# A nanobody against a Synechococcales cyclase protein

The starting design was a nanobody that lay with its CDR3 loop across an adenylate/guanylate cyclase domain-containing protein from Synechococcales. All structures and binding outcomes here came from computation, and none from experiment.

Target sequence: LLSLLNRYFEGLAQAVIAEQGLLDKFIGDSLMAEFGLPRSRGEAAEALAAVRAAQAMQLSLERLNQELELAGQPPLRHGIGIHVGEVVAGNLGSSQRMEYTVIGSAVNIASRLEGLTRQFPDHSILISAELRQLLPPELVAVPLGSHNVKGWHVPLEVYGLG

Starting nanobody: QVQLQESGGGSVQAGGSLRLSCVASGSISGFDQLDWYRQAPGKQRELVAGIERSGSTFYGDFVKGRFTISRDNAKNTVYLQMDSLKPEDTAVYYCAATWELSLGLYIDYWGHGTQVTVSS

Structure prediction before any mutation:
Amino acid sequence: LLSLLNRYFEGLAQAVIAEQGLLDKFIGDSLMAEFGLPRSRGEAAEALAAVRAAQAMQLSLERLNQELELAGQPPLRHGIGIHVGEVVAGNLGSSQRMEYTVIGSAVNIASRLEGLTRQFPDHSILISAELRQLLPPELVAVPLGSHNVKGWHVPLEVYGLG
Amino acid sequence: QVQLQESGGGSVQAGGSLRLSCVASGSISGFDQLDWYRQAPGKQRELVAGIERSGSTFYGDFVKGRFTISRDNAKNTVYLQMDSLKPEDTAVYYCAATWELSLGLYIDYWGHGTQVTVSS
């Protein structure tokens, strides 16, 4: 199990780095990455980079699942949530330990989208309407409606990417 | 590996009740989430109800208090009590179980489904 998890993590990291994202930290058992920090290439470019990274993570998991199938093991799934919004970036911590990171409601919304994937078995990548508006119209995104999520009082308009 | 088998489906008139059961071939107490989904012809699967390991439950918006999910760990069974059924509830109902791993990975197990038909 540990070898499998390390291989999966390596694939995630490579996907983020290839799209010039910043691999940040874990929120619980989930990984967080940022695009557009410390400098943005523009909102549309960063939104597309985030989507491409997520799609690369899907391909990495698909390859891993092919190996699991050959070994007679059940396939693994993952959930990916993507949102765009204002954040506060900077160093956070004590005088003995400082970490560069981000905070804000956009981080919470992305986390809720990731969790919401559990309720949509046909979609491993969920994005907000705000992110969808930044993506090319020809990119196929399935509208999944507005959803209330745990701990969040405003409904999220959600799209699935695959 | 865990196998899930639904039962209790059938035909009922509008306003009637059905109780679906899902029996697992292994223990259900270790799953992080147990769910019922449904799929009508030409539509995507949609969540009907879920129950977390903590006992917390959640329902799709269309349920509006008509359905209740529960579980019996001793019998390795998940239930869906469906009351006040409407013709739009007609669908194949699926039982699902989720086992969470690290790094946001998880495993889903699915049953084969049981047909529910509600006639007007």

Numbering runs sequentially along each chain, without an antibody numbering scheme. The binder's Ser102, Leu103, Leu105 and Ile107 covered a hydrophobic patch that included target Leu5, Tyr8, Phe9 and Leu76. Its Glu100 and Asp108 formed salt bridges with target Arg118 and Arg77, respectively, while its framework rested on target Gln119 and Pro121.

Each candidate carried one or more swaps in the binder and was compared with the reference, the best design up to that point.

## CDR3 and the target's arginines

The first candidate combined L103I and Y106D. Leu103 had packed against target Leu5, Tyr8, Phe9 and Phe26, and Tyr106 against target Arg77, His78 and Arg118. With both swaps in place, predicted binding was far weaker than for the starting design. No reliable pose emerged. Losing the aromatic ring or reshaping the leucine could each have been responsible.

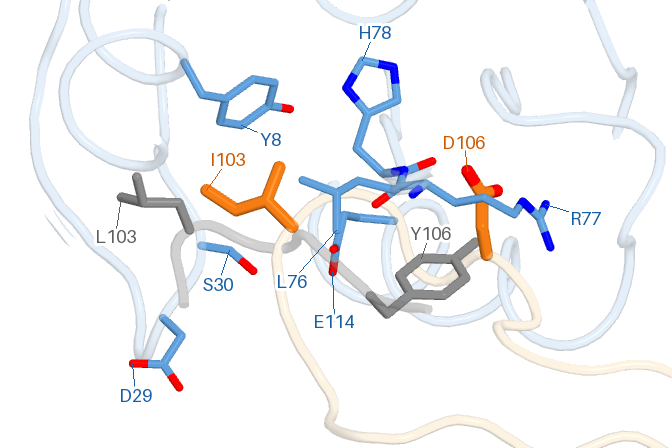
L103I and Y106D laid onto the earlier pose near target Tyr8, Asp29 and Arg77, with old side chains gray, new ones orange and target residues blue. Dashes in these pictures mark polar contacts in a single prediction; the text counts only contacts that most of the models share.

Next came T98S, at a CDR3 threonine with no steady target contact. The modelled hold on the target became tighter, and this candidate became the reference. Ser98 hydrogen-bonded to target Arg118, while framework Gln44 and Arg45 gained bonds to target His123 and Asp122, respectively. Removing a methyl group may have freed the hydroxyl to face the arginine.

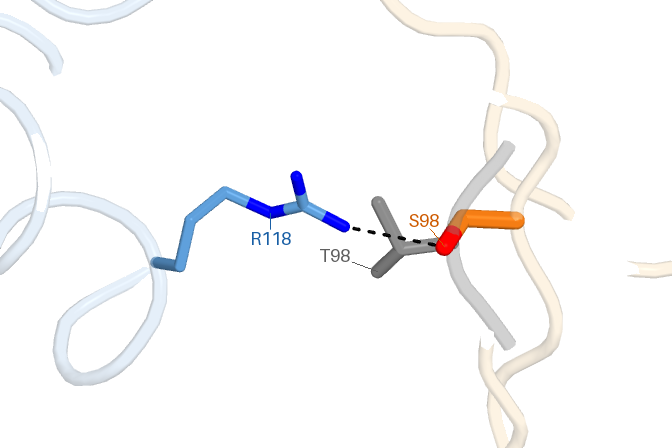
T98S beside target Arg118.

Q33Y and Y109W enlarged two marginal residues: Gln33 in CDR1 had grazed target Arg118, and Tyr109 target Pro74. The pair appeared neutral in the prediction and was not kept. Tyr33 packed on Arg118 and binder Asp35 gained a salt bridge to it, but Ser98 and Glu100 lost their bonds there, suggesting an even trade. Trp109 found no steady partner.

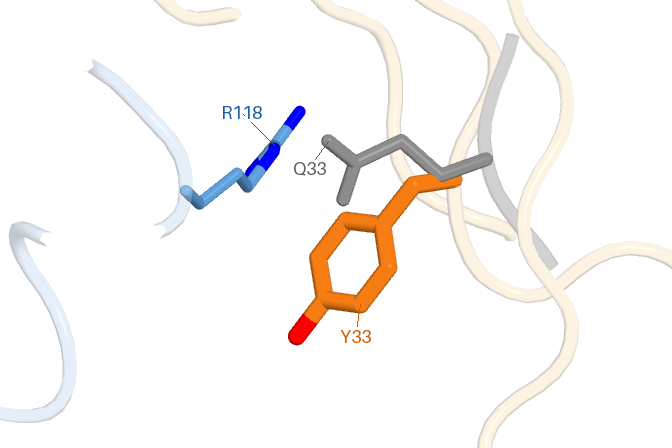
Q33Y beside target Arg118.

L105K replaced a leucine nestled against target Tyr8, Leu61 and Leu76. The computation indicated that this swap would severely compromise binding. No dependable pose was found. The pocket probably needed a closely fitting hydrophobic group, and burying a charge there would be costly.

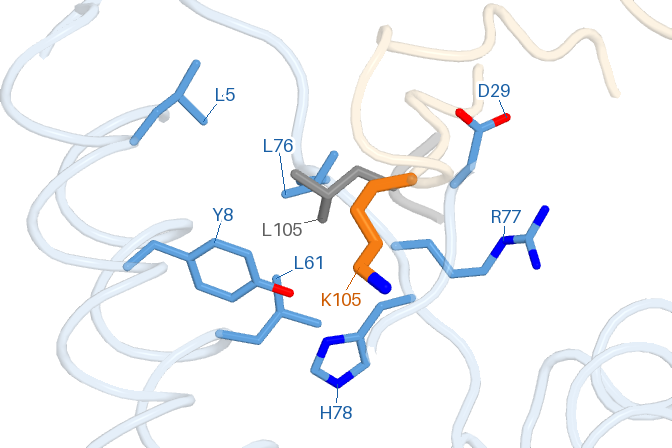
L105K among target Tyr8, Leu61 and Leu76.

E100D shortened the glutamate that paired with target Arg118. In this variant, predicted recognition of the target was far poorer, and the pose was uncertain. Since the charge was unchanged, the missing methylene probably mattered for reach or for the shape of the loop.

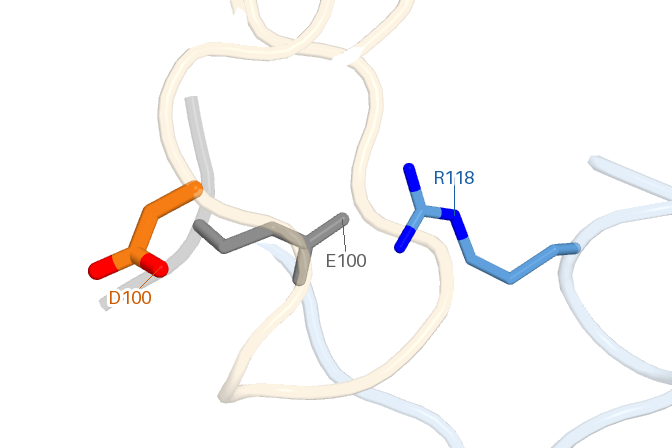
E100D laid onto the earlier pose beside target Arg118.

## The hydrophobic patch and the outer loops

Q33R and S102I changed the glutamine at the edge of target Arg118 and a serine resting on target Leu5. With these in place, computed binding was stronger, and the candidate took over as the reference. Ile102 reached both Leu5 and Phe9 of the target. Binder Leu101 gained target Leu1 and Leu76, while Leu103 left Leu5, Tyr8 and Phe26. Better hydrophobic coverage was a plausible cause, especially as Arg33 put a like charge near Arg118, but neither swap was tested alone.

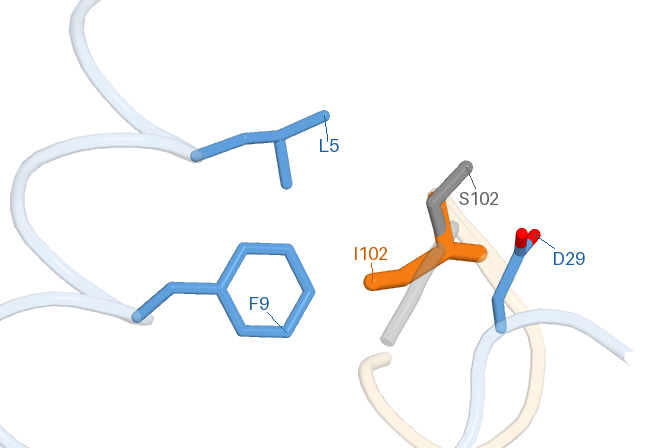
S102I near target Leu5, Phe9 and Asp29.

E52K was paired with I107A. Glu52 in CDR2, originally bridged to target Lys150, by now had no steady partner; Ile107 packed on target Pro74 and Leu76. The predicted grip tightened, making this the new reference. Lys52 made no steady contact, Ala107 kept only Pro74, and binder Arg45 lost its backbone bond to target Asp122. These contacts did not explain the gain.

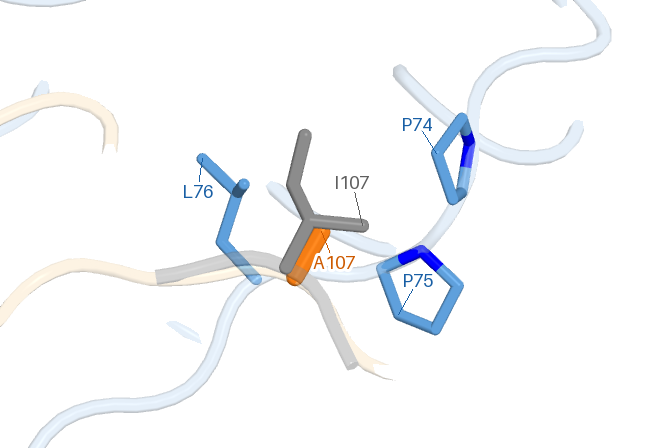
I107A beside target Pro74, Pro75 and Leu76.

T57L and L103P altered a CDR2 threonine with no steady contact and a leucine that now leaned on target Asp29. The modelled effect appeared neutral, so the reference stayed. Leu57 made no lasting contact, Pro103 still packed on Asp29, and framework Glu46 picked up target Phe120. Position 103 apparently no longer needed a long side chain.

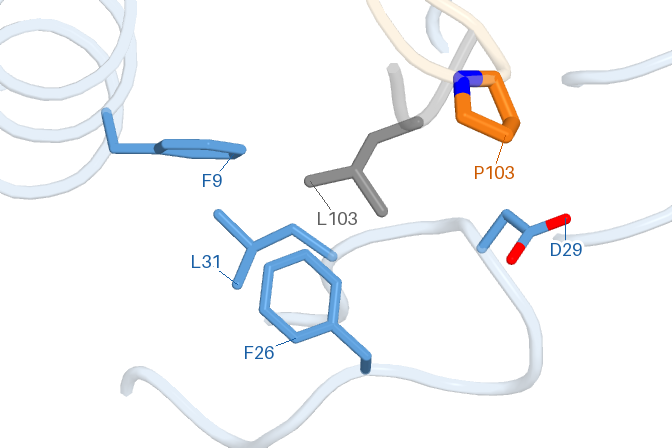
L103P near target Phe9, Phe26 and Asp29.

G30I added bulk to a CDR1 glycine that had no steady contact. Binding was expected to be essentially untouched, and the swap was left behind. Binder Glu46 again met target Phe120, but Ile30 engaged nothing, presumably lying too far away.

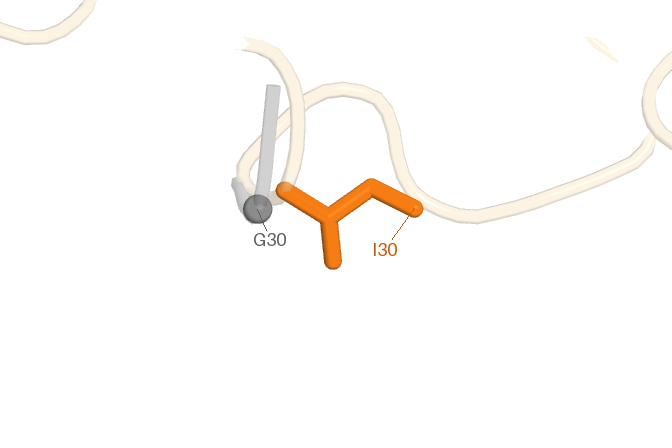
G30I, with no target residue close enough to be drawn.

L103P was then tried alone, again replacing the leucine against target Asp29. Predicted recognition remained intact, without enough change to replace the reference. Pro103 kept that contact, and binder Leu101 shifted from target Leu76 to Leu5. The loop seemed able to accommodate proline's restricted backbone here.

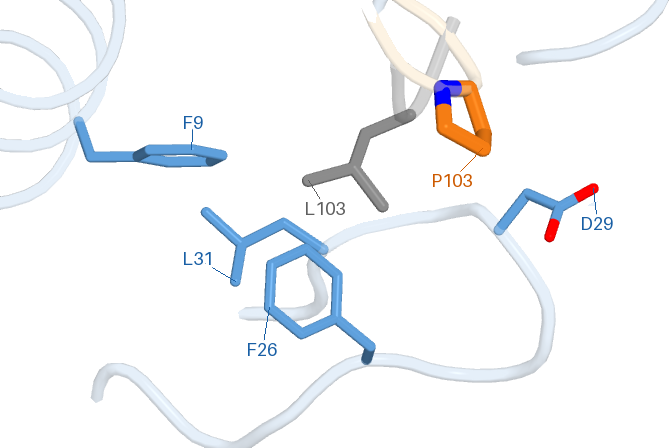
L103P alone, near target Phe9, Asp29 and Leu31.

## CDR3 along target Leu76 and Arg77

L105F and Y106N changed neighbours: Leu105 had packed on target Tyr8 and Leu76, and Tyr106 on target Arg77 and Arg118. With this pair, predicted binding was far weaker than for the reference, and no trustworthy pose emerged. Phenylalanine may have crowded the pocket, or asparagine may have offered the arginines too little surface.

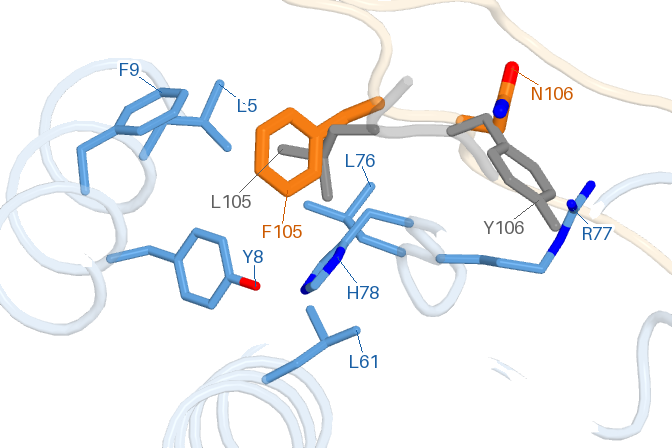
L105F and Y106N near target Tyr8, Leu76 and Arg77.

G104Q and L105I replaced the same leucine and a glycine that brushed target Arg77, His78, Gly79 and Glu114. The computed hold was much looser. Ile105 still packed on target Tyr8 and Leu76, and Gln104 made only glancing contacts, so the contacts gave little explanation. The loop may have depended on glycine's flexibility or leucine's exact shape.

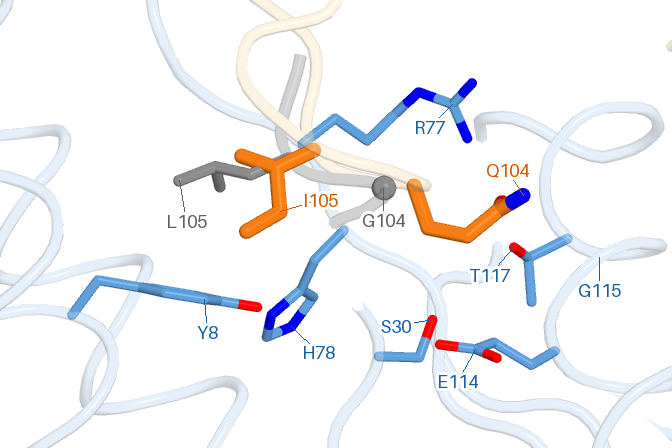
G104Q and L105I near target Tyr8, Arg77 and Glu114.

L101M and L103V changed the leucine on target Leu1 and Leu76 and the one on target Asp29. Together they appeared to compromise modelled binding badly, leaving no credible pose. Both new residues were hydrophobic, which suggested a problem of shape, though either could have caused it.

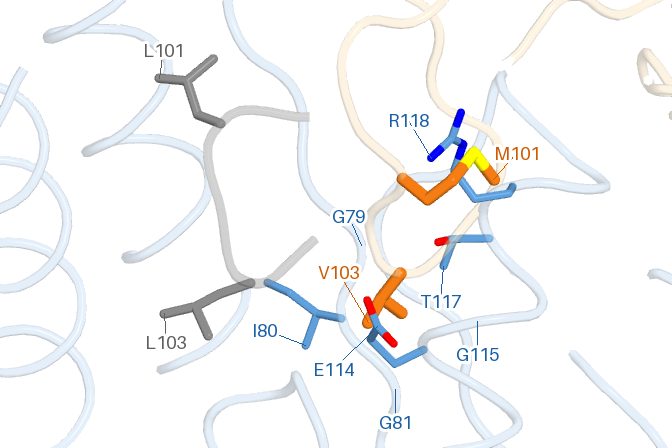
L101M and L103V laid onto the earlier pose, with target Gly79, Glu114 and Arg118.

S98T and Y106D removed the serine bonded to target Arg118 and the tyrosine lying on target Arg77 and Arg118. Binding was predicted to suffer greatly. Asp106 kept the backbone bond to Arg77 and formed salt bridges with both arginines, but Thr98 made no steady contact, and binder Leu101 and Leu103 lost packing. The new charge pairs apparently could not offset these losses and that of the ring.

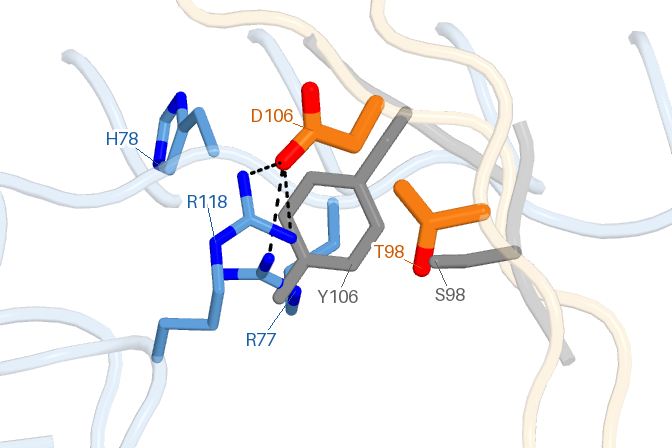
S98T and Y106D near target Arg77, His78 and Arg118.

I102V and L105Y trimmed the isoleucine on target Leu5 and Phe9 and enlarged the leucine on target Tyr8 and Leu76. Computed recognition was far poorer, with no settled pose. Tyrosine may not have fitted the pocket, although valine's shorter reach could also have contributed.

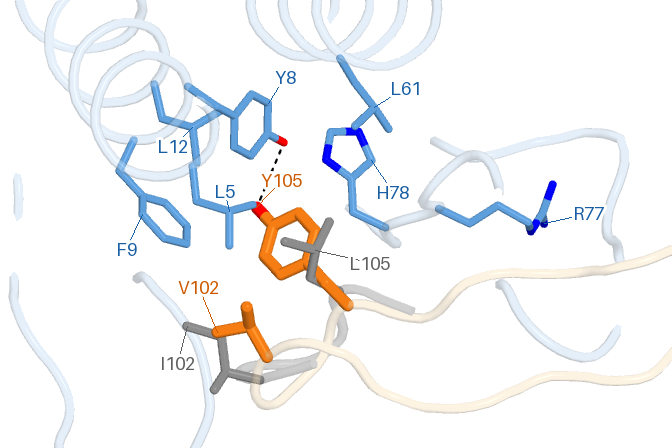
I102V and L105Y near target Leu5, Tyr8 and Phe9.

G104L and D108N replaced the glycine near target Glu114 and the aspartate paired with target Arg77. With them in place, modelled binding was much weaker. Leu104 packed on target Asp29, but Asn108 only grazed target Pro75 and Arg77, and binder Leu101, Ile102 and Ala107 each lost packing. The missing salt bridge, a displaced loop or both may have been responsible.

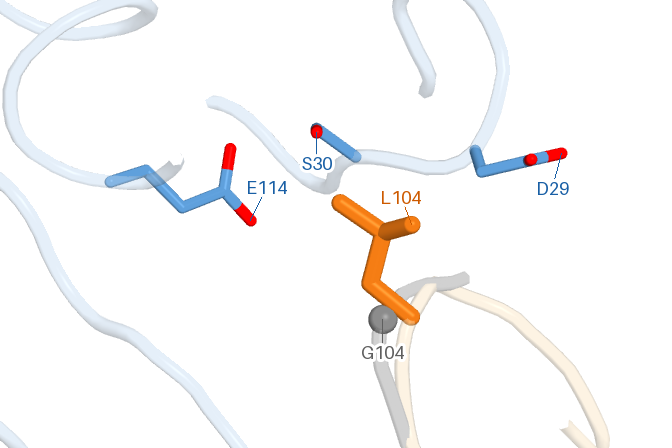
G104L near target Asp29, Ser30 and Glu114.

L101V shortened the leucine that lay on target Leu1 and Leu76. The predicted hold was looser, so the reference stood. Val101 scarcely reached Leu76, and although binder Gly104 and Tyr106 gained hydrogen bonds, Glu100 lost target Arg118 and approached the like-charged target Asp29. Leucine probably helped keep the loop in position.

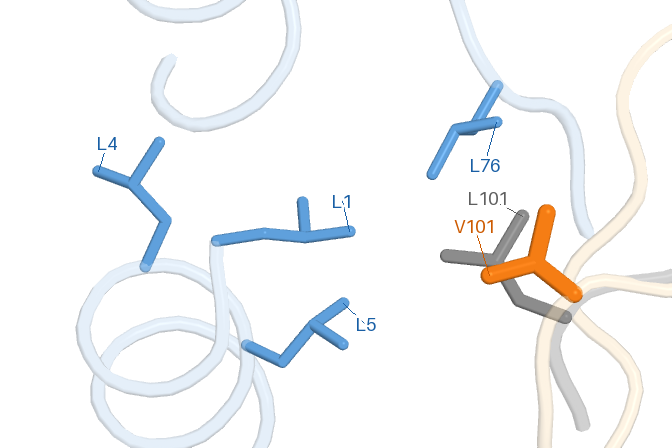
L101V near target Leu1, Leu5 and Leu76.

S98N and L105N put amides in place of the serine bonded to target Arg118 and the leucine on target Tyr8 and Leu76. The pair appeared to damage predicted binding severely, and no reliable pose was obtained. A polar group probably suited the hydrophobic pocket poorly, though Asn98 may have shared the blame.

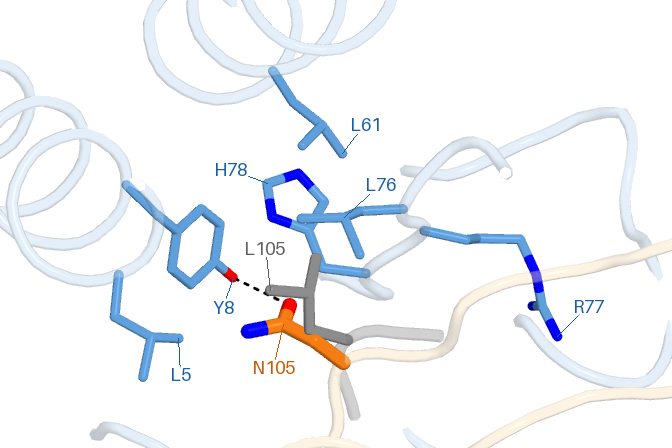
L105N near target Tyr8, Leu61 and Leu76.

## The whole interface

The best design carried Q33R, E52K, T98S, S102I and I107A. It was predicted to bind far better than the starting design, with a confidently modelled interface.

Final nanobody: QVQLQESGGGSVQAGGSLRLSCVASGSISGFDRLDWYRQAPGKQRELVAGIKRSGSTFYGDFVKGRFTISRDNAKNTVYLQMDSLKPEDTAVYYCAASWELILGLYADYWGHGTQVTVSS

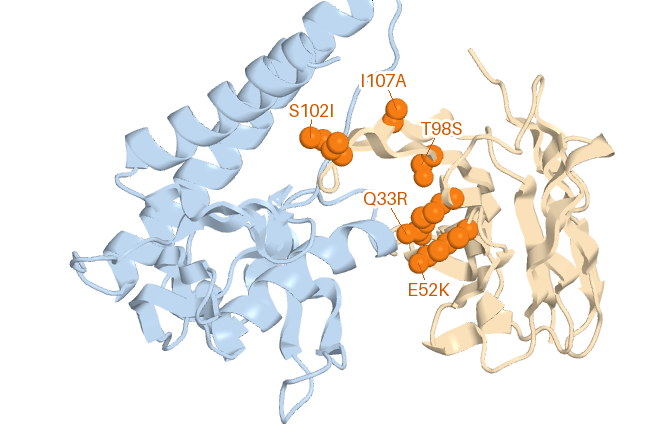
The final complex, with the target pale blue, the binder pale orange and side chains that differ from the start as orange spheres.

The predictions favored well-fitted aliphatic side chains on the target's hydrophobic patch: binder Leu101 on Leu1 and Leu76, Ile102 on Leu5 and Phe9, and Leu105 on Tyr8 and Leu76. At the target's arginines, they favored a small hydroxyl at binder position 98 and a full-length glutamate at 100 for Arg118, an aspartate at 108 for Arg77, and Tyr106 lying across both. Framework Tyr37, Gln44, Arg45, Leu47 and Trp110 supported the loop by contacting the target from Arg118 to His123.

The clearest things to avoid were lysine at binder position 105 and shorter side chains at 100 or 101. Every candidate that replaced Gly104, Leu105, Tyr106 or Asp108 was predicted to bind far worse, although most of that evidence came from paired swaps. Binder positions 30, 57 and 103 tolerated some change, and alanine sufficed at 107.